The target is a DUF86 domain-containing protein.

Target sequence: MKNQDIFLIDILDSLEKIEFYAEKGKDSFFQSSLIQDGIIRNLEIIGEATNRLDPSFHSLYPEIDWRGLISLRNILIHQYHRVDLNLIWSFVLKDIPELKEKIQVIHDKQRSSMH

Starting nanobody: QVQLQESGGGLVQAGGSLRLSCAAAGRTDLIFVMGWFRQAPGKEREFVGTMRWLVGSTYYADSVKGRFIISRDNAKNTVYLQMNSLKPEDTAVYYCAAAPIELTRVSEADYWGQGTQVTVSS

Backbone model:
Amino acid sequence: MKNQDIFLIDILDSLEKIEFYAEKGKDSFFQSSLIQDGIIRNLEIIGEATNRLDPSFHSLYPEIDWRGLISLRNILIHQYHRVDLNLIWSFVLKDIPELKEKIQVIHDKQRSSMH
Amino acid sequence: QVQLQESGGGLVQAGGSLRLSCAAAGRTDLIFVMGWFRQAPGKEREFVGTMRWLVGSTYYADSVKGRFIISRDNAKNTVYLQMNSLKPEDTAVYYCAAAPIELTRVSEADYWGQGTQVTVSS
Repeated sequence: MKNQDIFLIDILDSLEKIEFYAEKGKDSFFQSSLIQDGIIRNLEIIGEATNRLDPSFHSLYPEIDWRGLISLRNILIHQYHRVDLNLIWSFVLKDIPELKEKIQVIHDKQRSSMH
Repeated sequence: QVQLQESGGGLVQAGGSLRLSCAAAGRTDLIFVMGWFRQAPGKEREFVGTMRWLVGSTYYADSVKGRFIISRDNAKNTVYLQMNSLKPEDTAVYYCAAAPIELTRVSEADYWGQGTQVTVSS
């Protein structure tokens, strides 16, 4: 329970960094390898923190595709030449806001159960 | 290569319910969107609804919104379409589709299933 909270905080921190790096928009993302690398690195961190969560924790919150997050990290690390920047941007645009909302709700539930 | 297999089609009375399944197999590592399309006789294939895999967010055509529910089983790489309050105009062949980025138009699908017939009688 307590160790899981540390990993949820790591996920939330990385989600906020992705949003910050992406705030200048699509054109800035496609024109800047620095922004691209920052976003990709934080997607990798999310997958690593997800992998450190217990399998029982994953089962408790099936609304998150925990396997998908881990798989995305593995692709970014080992097969980055297969990764289309349009795919990364689609995650930033469509998935990251909802993932952040859902992880925040889960984190809030964990804090409540500690009381 | 990704293979998609639909099941669960059949004949149902208006107002009834039916649940379709679509199992994905093969190289699914870059498939992050799955969804459903349908084709009525003499009509073009049309979007029904889609689900983004990572967070499970869904989006539906206006004609089915509130009646159809997409869900998933990540362990089985399977997506479901729960169809409630069925109408005769829902009669069609239903197709499962998959894509890496977007899936709201026929042209965006990388992979298609064989289709399953749904018939809604008055």

All structures here are modeled, and every effect on binding is a prediction rather than a measurement.

## Variant 1: D29K+L54T

With each chain numbered sequentially, binder Asp29 in CDR1 grazes target Ile75 and Gln79. Binder Leu54 in CDR2 rests against target Gly68, Leu69 and Phe91 and shares a backbone hydrogen bond with Asp65. Versus the parent, here the starting nanobody, D29K+L54T is predicted to be much the weaker binder.

No reliable bound arrangement emerges. Threonine may be too short and polar for leucine's site, though the swaps are not separated.

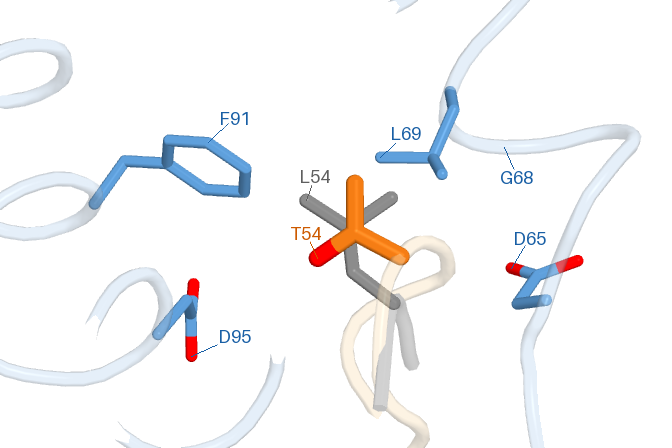
L54T beside target Asp65, Gly68, Leu69 and Phe91, with the old side chain gray, the new one orange and target residues blue. Throughout, dashed lines are the polar contacts of just the one model drawn; the text counts only contacts that most of the models share.

## Variant 2: F32Y+L54R

Binder Phe32 in CDR1, which lies against target Leu87 and Phe91, gains a hydroxyl, while Leu54, also on target Phe91, becomes arginine. When F32Y+L54R is modeled, the complex is strongly destabilized.

Its geometry is uncertain. Both swaps bring polar groups to a hydrophobic surface, so either could be responsible.

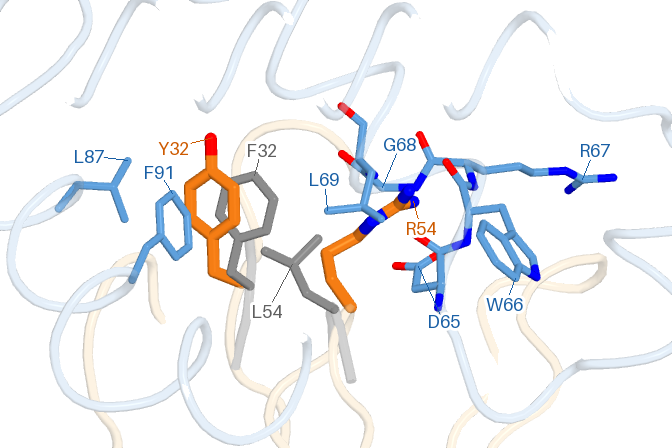
F32Y+L54R overlaid on the parent's pose, near target Gly68, Leu69, Leu87 and Phe91.

## Variant 3: R27K+F32M

Binder Arg27 in CDR1 sits near the like-charged target Arg82, and binder Phe32 contacts target Leu87 and Phe91. All told, R27K+F32M is expected to bind more weakly.

The new contacts cannot be read with confidence. Lysine keeps the charge, so loss of the aromatic ring is the likelier cause, though unproven.

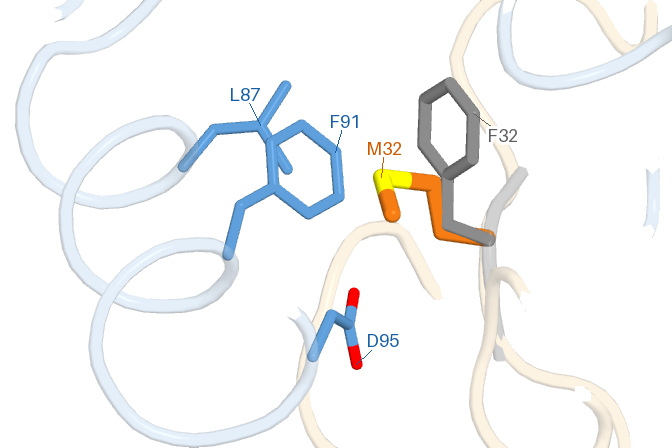
F32M overlaid on the parent's pose, near target Leu87, Phe91 and Asp95.

## Variant 4: R52N+L54Y

Binder Arg52 in CDR2 forms a salt bridge with target Asp95, hydrogen-bonds to Ser90 and lies along Lys94. Binder Leu54 covers the target's Leu69 and Phe91 patch. In the predictions, R52N+L54Y falls far short of the parent.

No clear binding mode appears. Asparagine cannot keep the salt bridge, and tyrosine may crowd the patch.

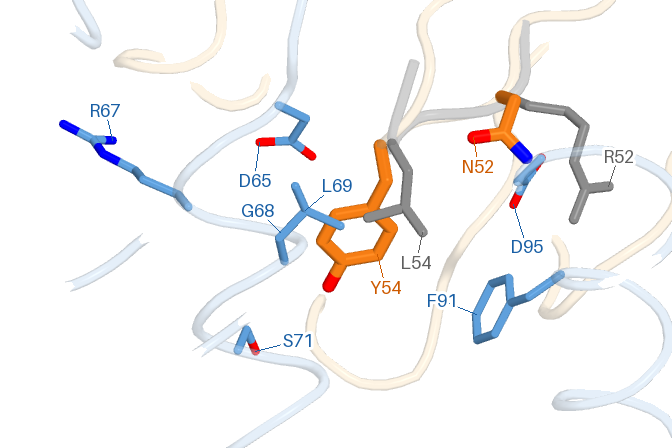
R52N+L54Y overlaid on the parent's pose, near target Gly68, Leu69, Phe91 and Asp95.

## Variant 5: L54K

Only binder Leu54 changes, at its contact with target Gly68, Leu69 and Phe91. Predicted affinity for L54K is far lower than the parent's.

The binder is no longer placed reliably. This position alone is enough for a large loss, probably because burying a charge against nonpolar residues is costly.

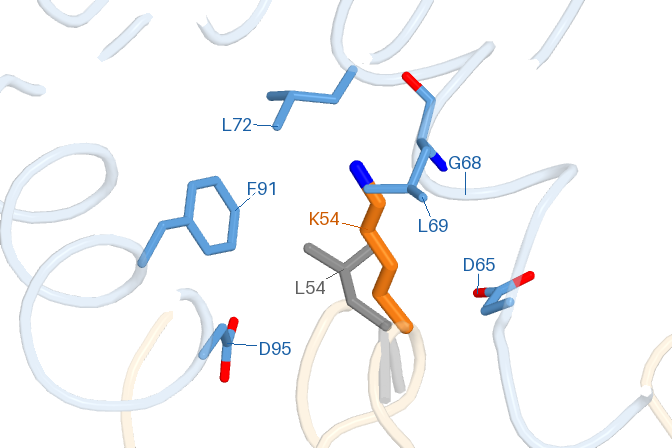
L54K overlaid on the parent's pose, near target Gly68, Leu69, Leu72 and Phe91.

## Variant 6: D29Q+F32I

Binder Asp29 skims target Ile75 and Gln79, while binder Phe32 leans on target Leu87 and Phe91. Versus the parent, D29Q+F32I is predicted to be the weaker binder.

Its contacts are unresolved. Isoleucine, like methionine, is hydrophobic, which hints that position 32 also needs phenylalanine's shape, although D29Q may contribute.

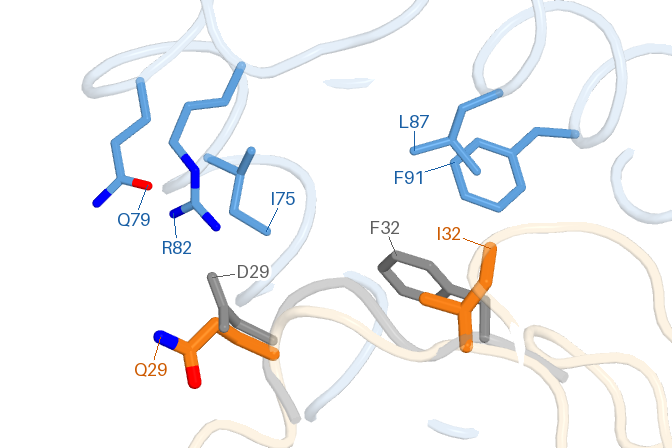
D29Q+F32I overlaid on the parent's pose, near target Ile75, Gln79, Leu87 and Phe91.

## Variant 7: E102Y

Binder Glu102 in CDR3 makes a salt bridge with target Lys94. With E102Y, the modeled complex is greatly destabilized.

No dependable structure results. Neutral tyrosine cannot replace the charge pairing, which likely explains the loss.

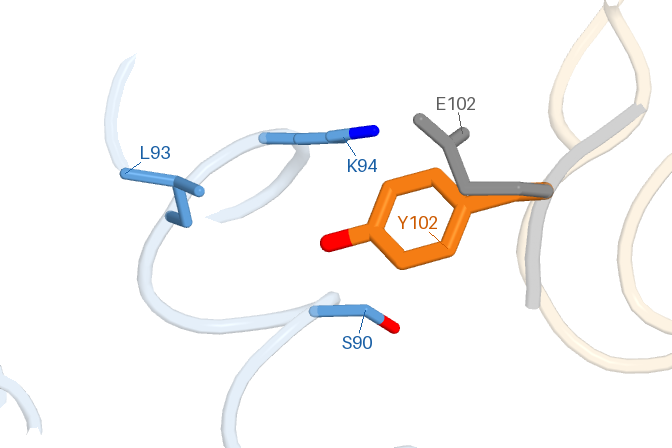
E102Y overlaid on the parent's pose, near target Ser90, Leu93 and Lys94.

## Variant 8: L30Q+R52W

Binder Leu30 in CDR1 sits on target Ile75, and binder Arg52 engages target Ser90, Lys94 and Asp95. Overall, L30Q+R52W is computed to bind far more weakly.

How it would dock is unclear. Glutamine makes a hydrophobic contact polar and tryptophan removes a paired charge; either could matter.

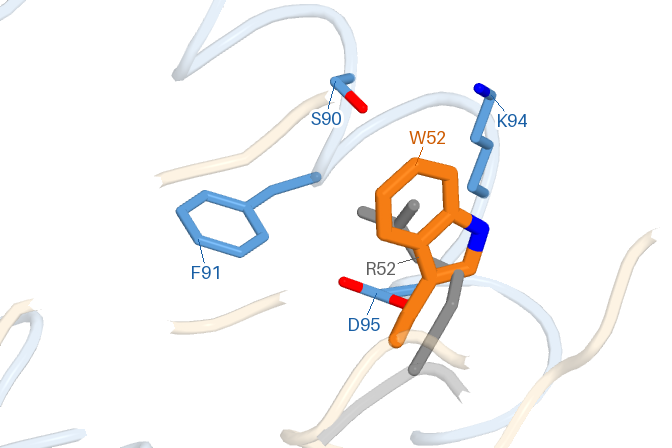
R52W beside target Ser90, Phe91, Lys94 and Asp95.

## Variant 9: V55H+I101Y

Binder Val55 in CDR2 contacts target Glu98 and Leu99, with a backbone hydrogen bond to target Lys102. Binder Ile101 in CDR3 meets target Asn86 and Leu87. As modeled, V55H+I101Y underperforms the parent by a wide margin.

There is no trustworthy placement to inspect. One or both rings may be too bulky for sites that hold compact, branched side chains.

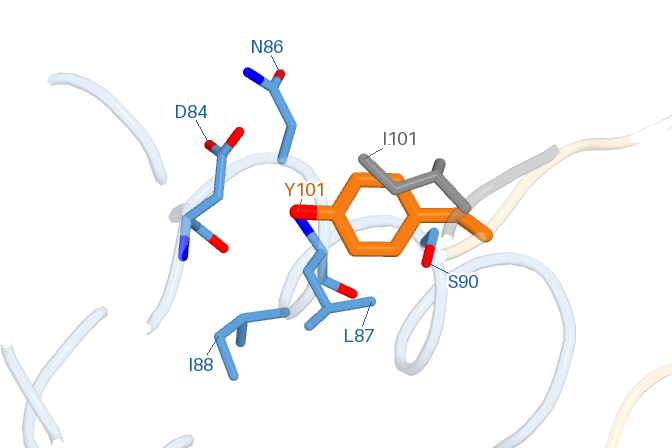
I101Y overlaid on the parent's pose, near target Asp84, Asn86, Leu87 and Ser90.

## Variant 10: D29G

Binder Asp29, in marginal contact with target Ile75 and Gln79, loses its side chain. Predicted affinity for D29G is far higher, and it becomes the parent.

Gly29 only brushes target Ile75. Elsewhere, binder Val55 gains packing against target Lys102, and framework Asn74 settles against target Asp65 and hydrogen-bonds to the Pro62 backbone. Binder Ser57 loses its hydrogen bond to target Glu98. Local contacts do not explain the gain; glycine's flexibility may let the binder seat better.

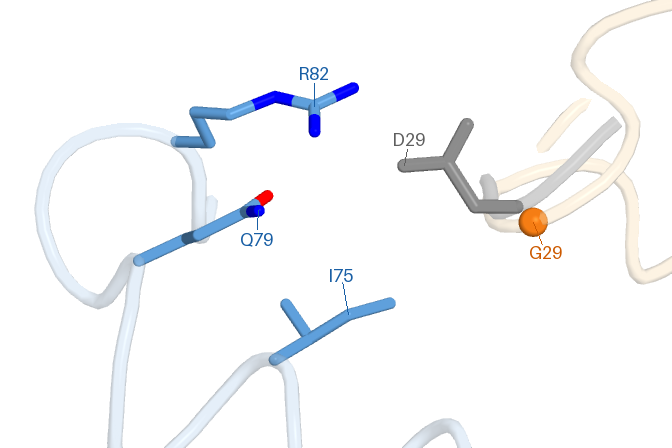
D29G beside target Ile75, Gln79 and Arg82.

## Variant 11: G56S

Binder Gly56 in CDR2 just reaches target Glu63. Versus the new parent, G56S is expected to be a far weaker binder.

Ser56 still only grazes that glutamate. Binder Trp53 and Val55 lose packing with target Asp65 and Lys102, respectively, while binder Leu54 gains target Asp95. Framework Arg72 trades its hydrogen bond to the target Glu63 backbone for packing and a salt bridge with Asp65. The loop may shift unfavorably, but these mixed changes give no clear explanation.

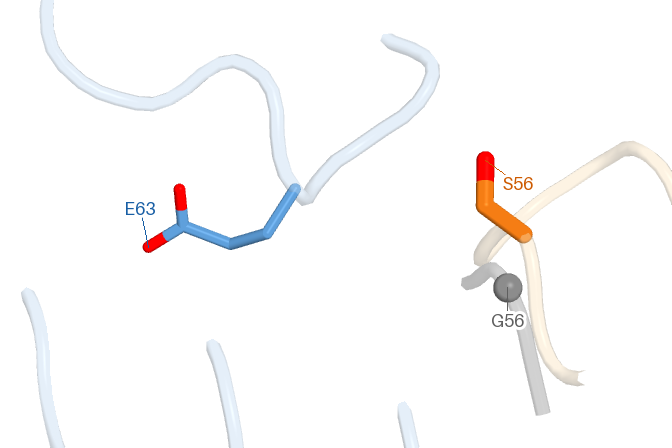
G56S beside target Glu63.

## Variant 12: L30M+P100A

Binder Leu30 rests on target Ile75, and binder Pro100 in CDR3 lightly contacts target Leu87. When L30M+P100A is modeled, the complex is stabilized, and both swaps carry forward.

Met30 and Ala100 keep those contacts, and binder Arg27 no longer sits close to target Arg82. Reduced repulsion or a more adaptable CDR3 could help, but neither swap can be credited alone.

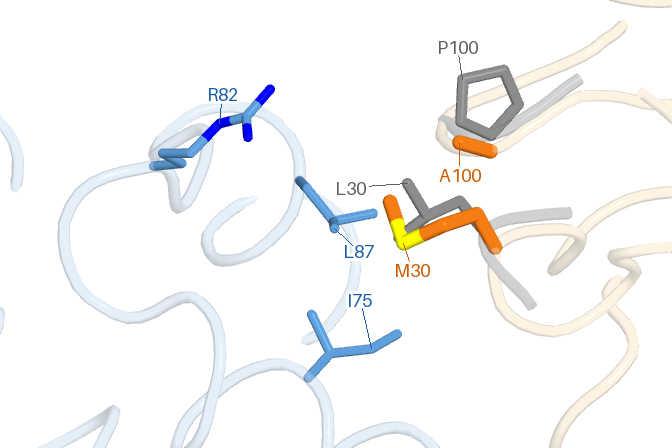
L30M+P100A beside target Ile75, Arg82 and Leu87.

## Variant 13: R52G

Binder Arg52 lies against target Lys94, despite their like charge, and pairs with target Asp95. All told, R52G is predicted to bind much more weakly.

The model finds no convincing fit. Arginine's salt bridge and packing apparently outweigh any repulsion.

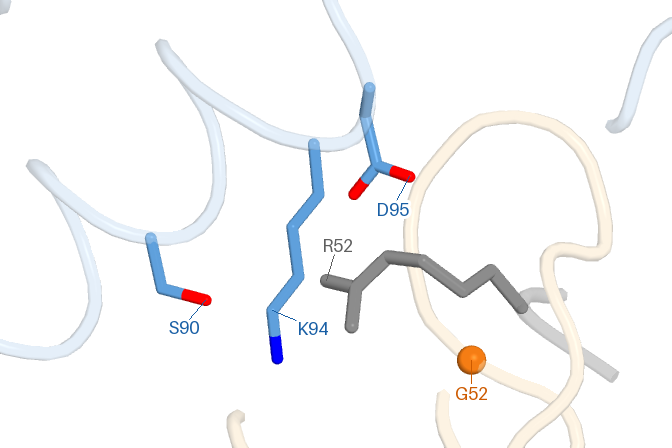
R52G beside target Ser90, Lys94 and Asp95.

## Variant 14: L54G

Binder Leu54 meets target Gly68, Leu69 and Phe91, and its backbone bonds to that of Asp65. In the predictions, L54G trails far behind the parent.

The bound arrangement is uncertain. Glycine could in principle keep the backbone bond, so the hydrophobic side chain itself seems necessary.

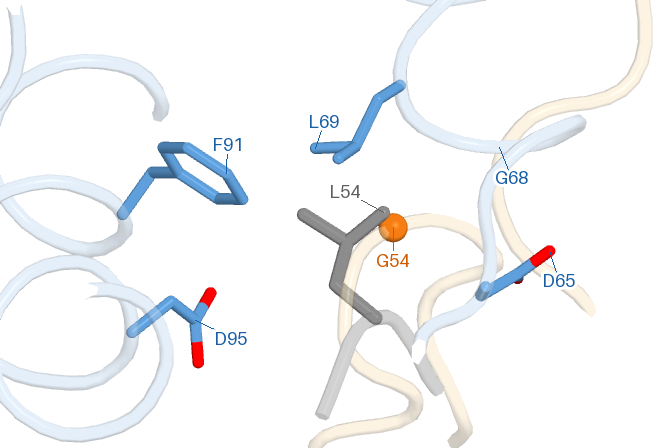
L54G beside target Asp65, Gly68, Leu69 and Phe91.

## Variant 15: S57L

Binder Ser57 in CDR2 now makes only glancing contact with target Glu98. Computed affinity for S57L is higher, and it becomes the parent.

Leu57 lies against that glutamate. With serine's hydrogen bond already gone, leucine probably adds contact along the glutamate's nonpolar carbons at little cost.

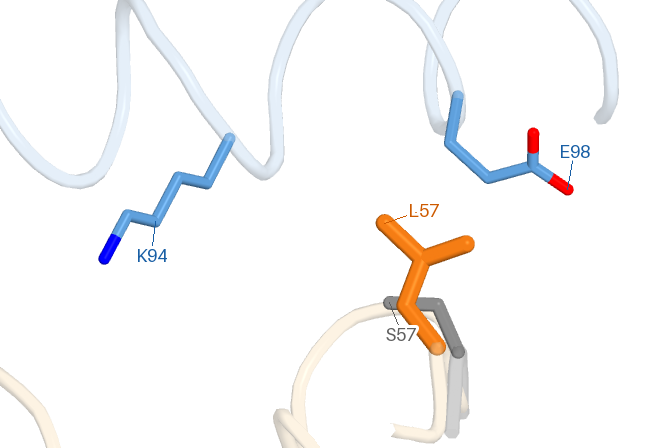
S57L beside target Lys94 and Glu98.

## Variant 16: G56S

In this parent, binder Gly56 has no consistent target contact. Versus the parent, G56S is predicted to be about an equally good binder, and it is not kept.

Ser56 hydrogen-bonds to the target Glu63 backbone, and binder Arg72 to that of target Pro62. Binder Phe32 exchanges target Ile75 for Leu87, binder Gly29 loses its backbone bond to target Ser71, and binder Arg27 again approaches target Arg82. Gains and losses may cancel, and serine's effect seems to depend on the surrounding sequence.

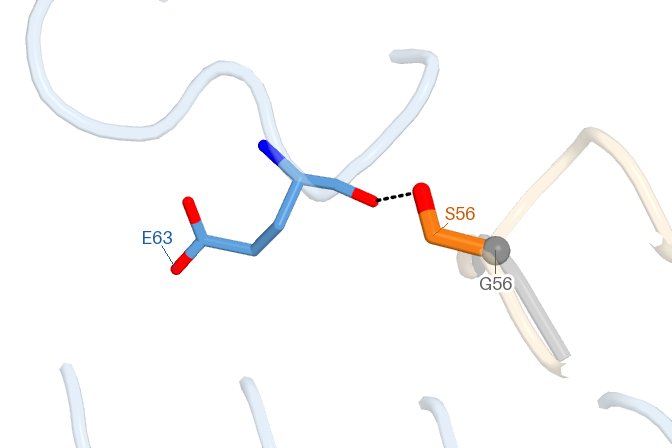
G56S beside target Glu63.

## The resulting design

The best design is D29G+L30M+S57L+P100A, predicted to bind far better than the start through a confidently modeled interface.

Final sequence: QVQLQESGGGLVQAGGSLRLSCAAAGRTGMIFVMGWFRQAPGKEREFVGTMRWLVGLTYYADSVKGRFIISRDNAKNTVYLQMNSLKPEDTAVYYCAAAAIELTRVSEADYWGQGTQVTVSS

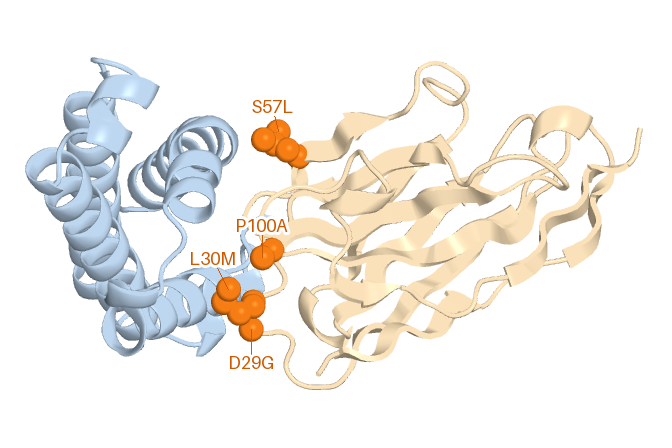
The final complex, with the target pale blue, the binder pale orange and side chains that differ from the start as orange spheres.

## What this target wants

The predictions favor a hydrophobic anchor supported by salt bridges. Single swaps support binder Leu54 on target Gly68, Leu69 and Phe91, binder Arg52 paired with target Asp95, and binder Glu102 paired with target Lys94. Paired swaps suggest, less firmly, keeping the binder's aromatic Phe32 on target Phe91, and its branched Val55 and Ile101 on target Leu99 and Leu87, respectively.

Around that core, the predictions favor glycine at binder position 29, leucine at 57 against target Glu98, and methionine at 30 on target Ile75 together with alanine at 100. They disfavor charging or shrinking binder Leu54 and removing either salt bridge. Glycine remains the safer choice at binder position 56, where serine is at best neutral.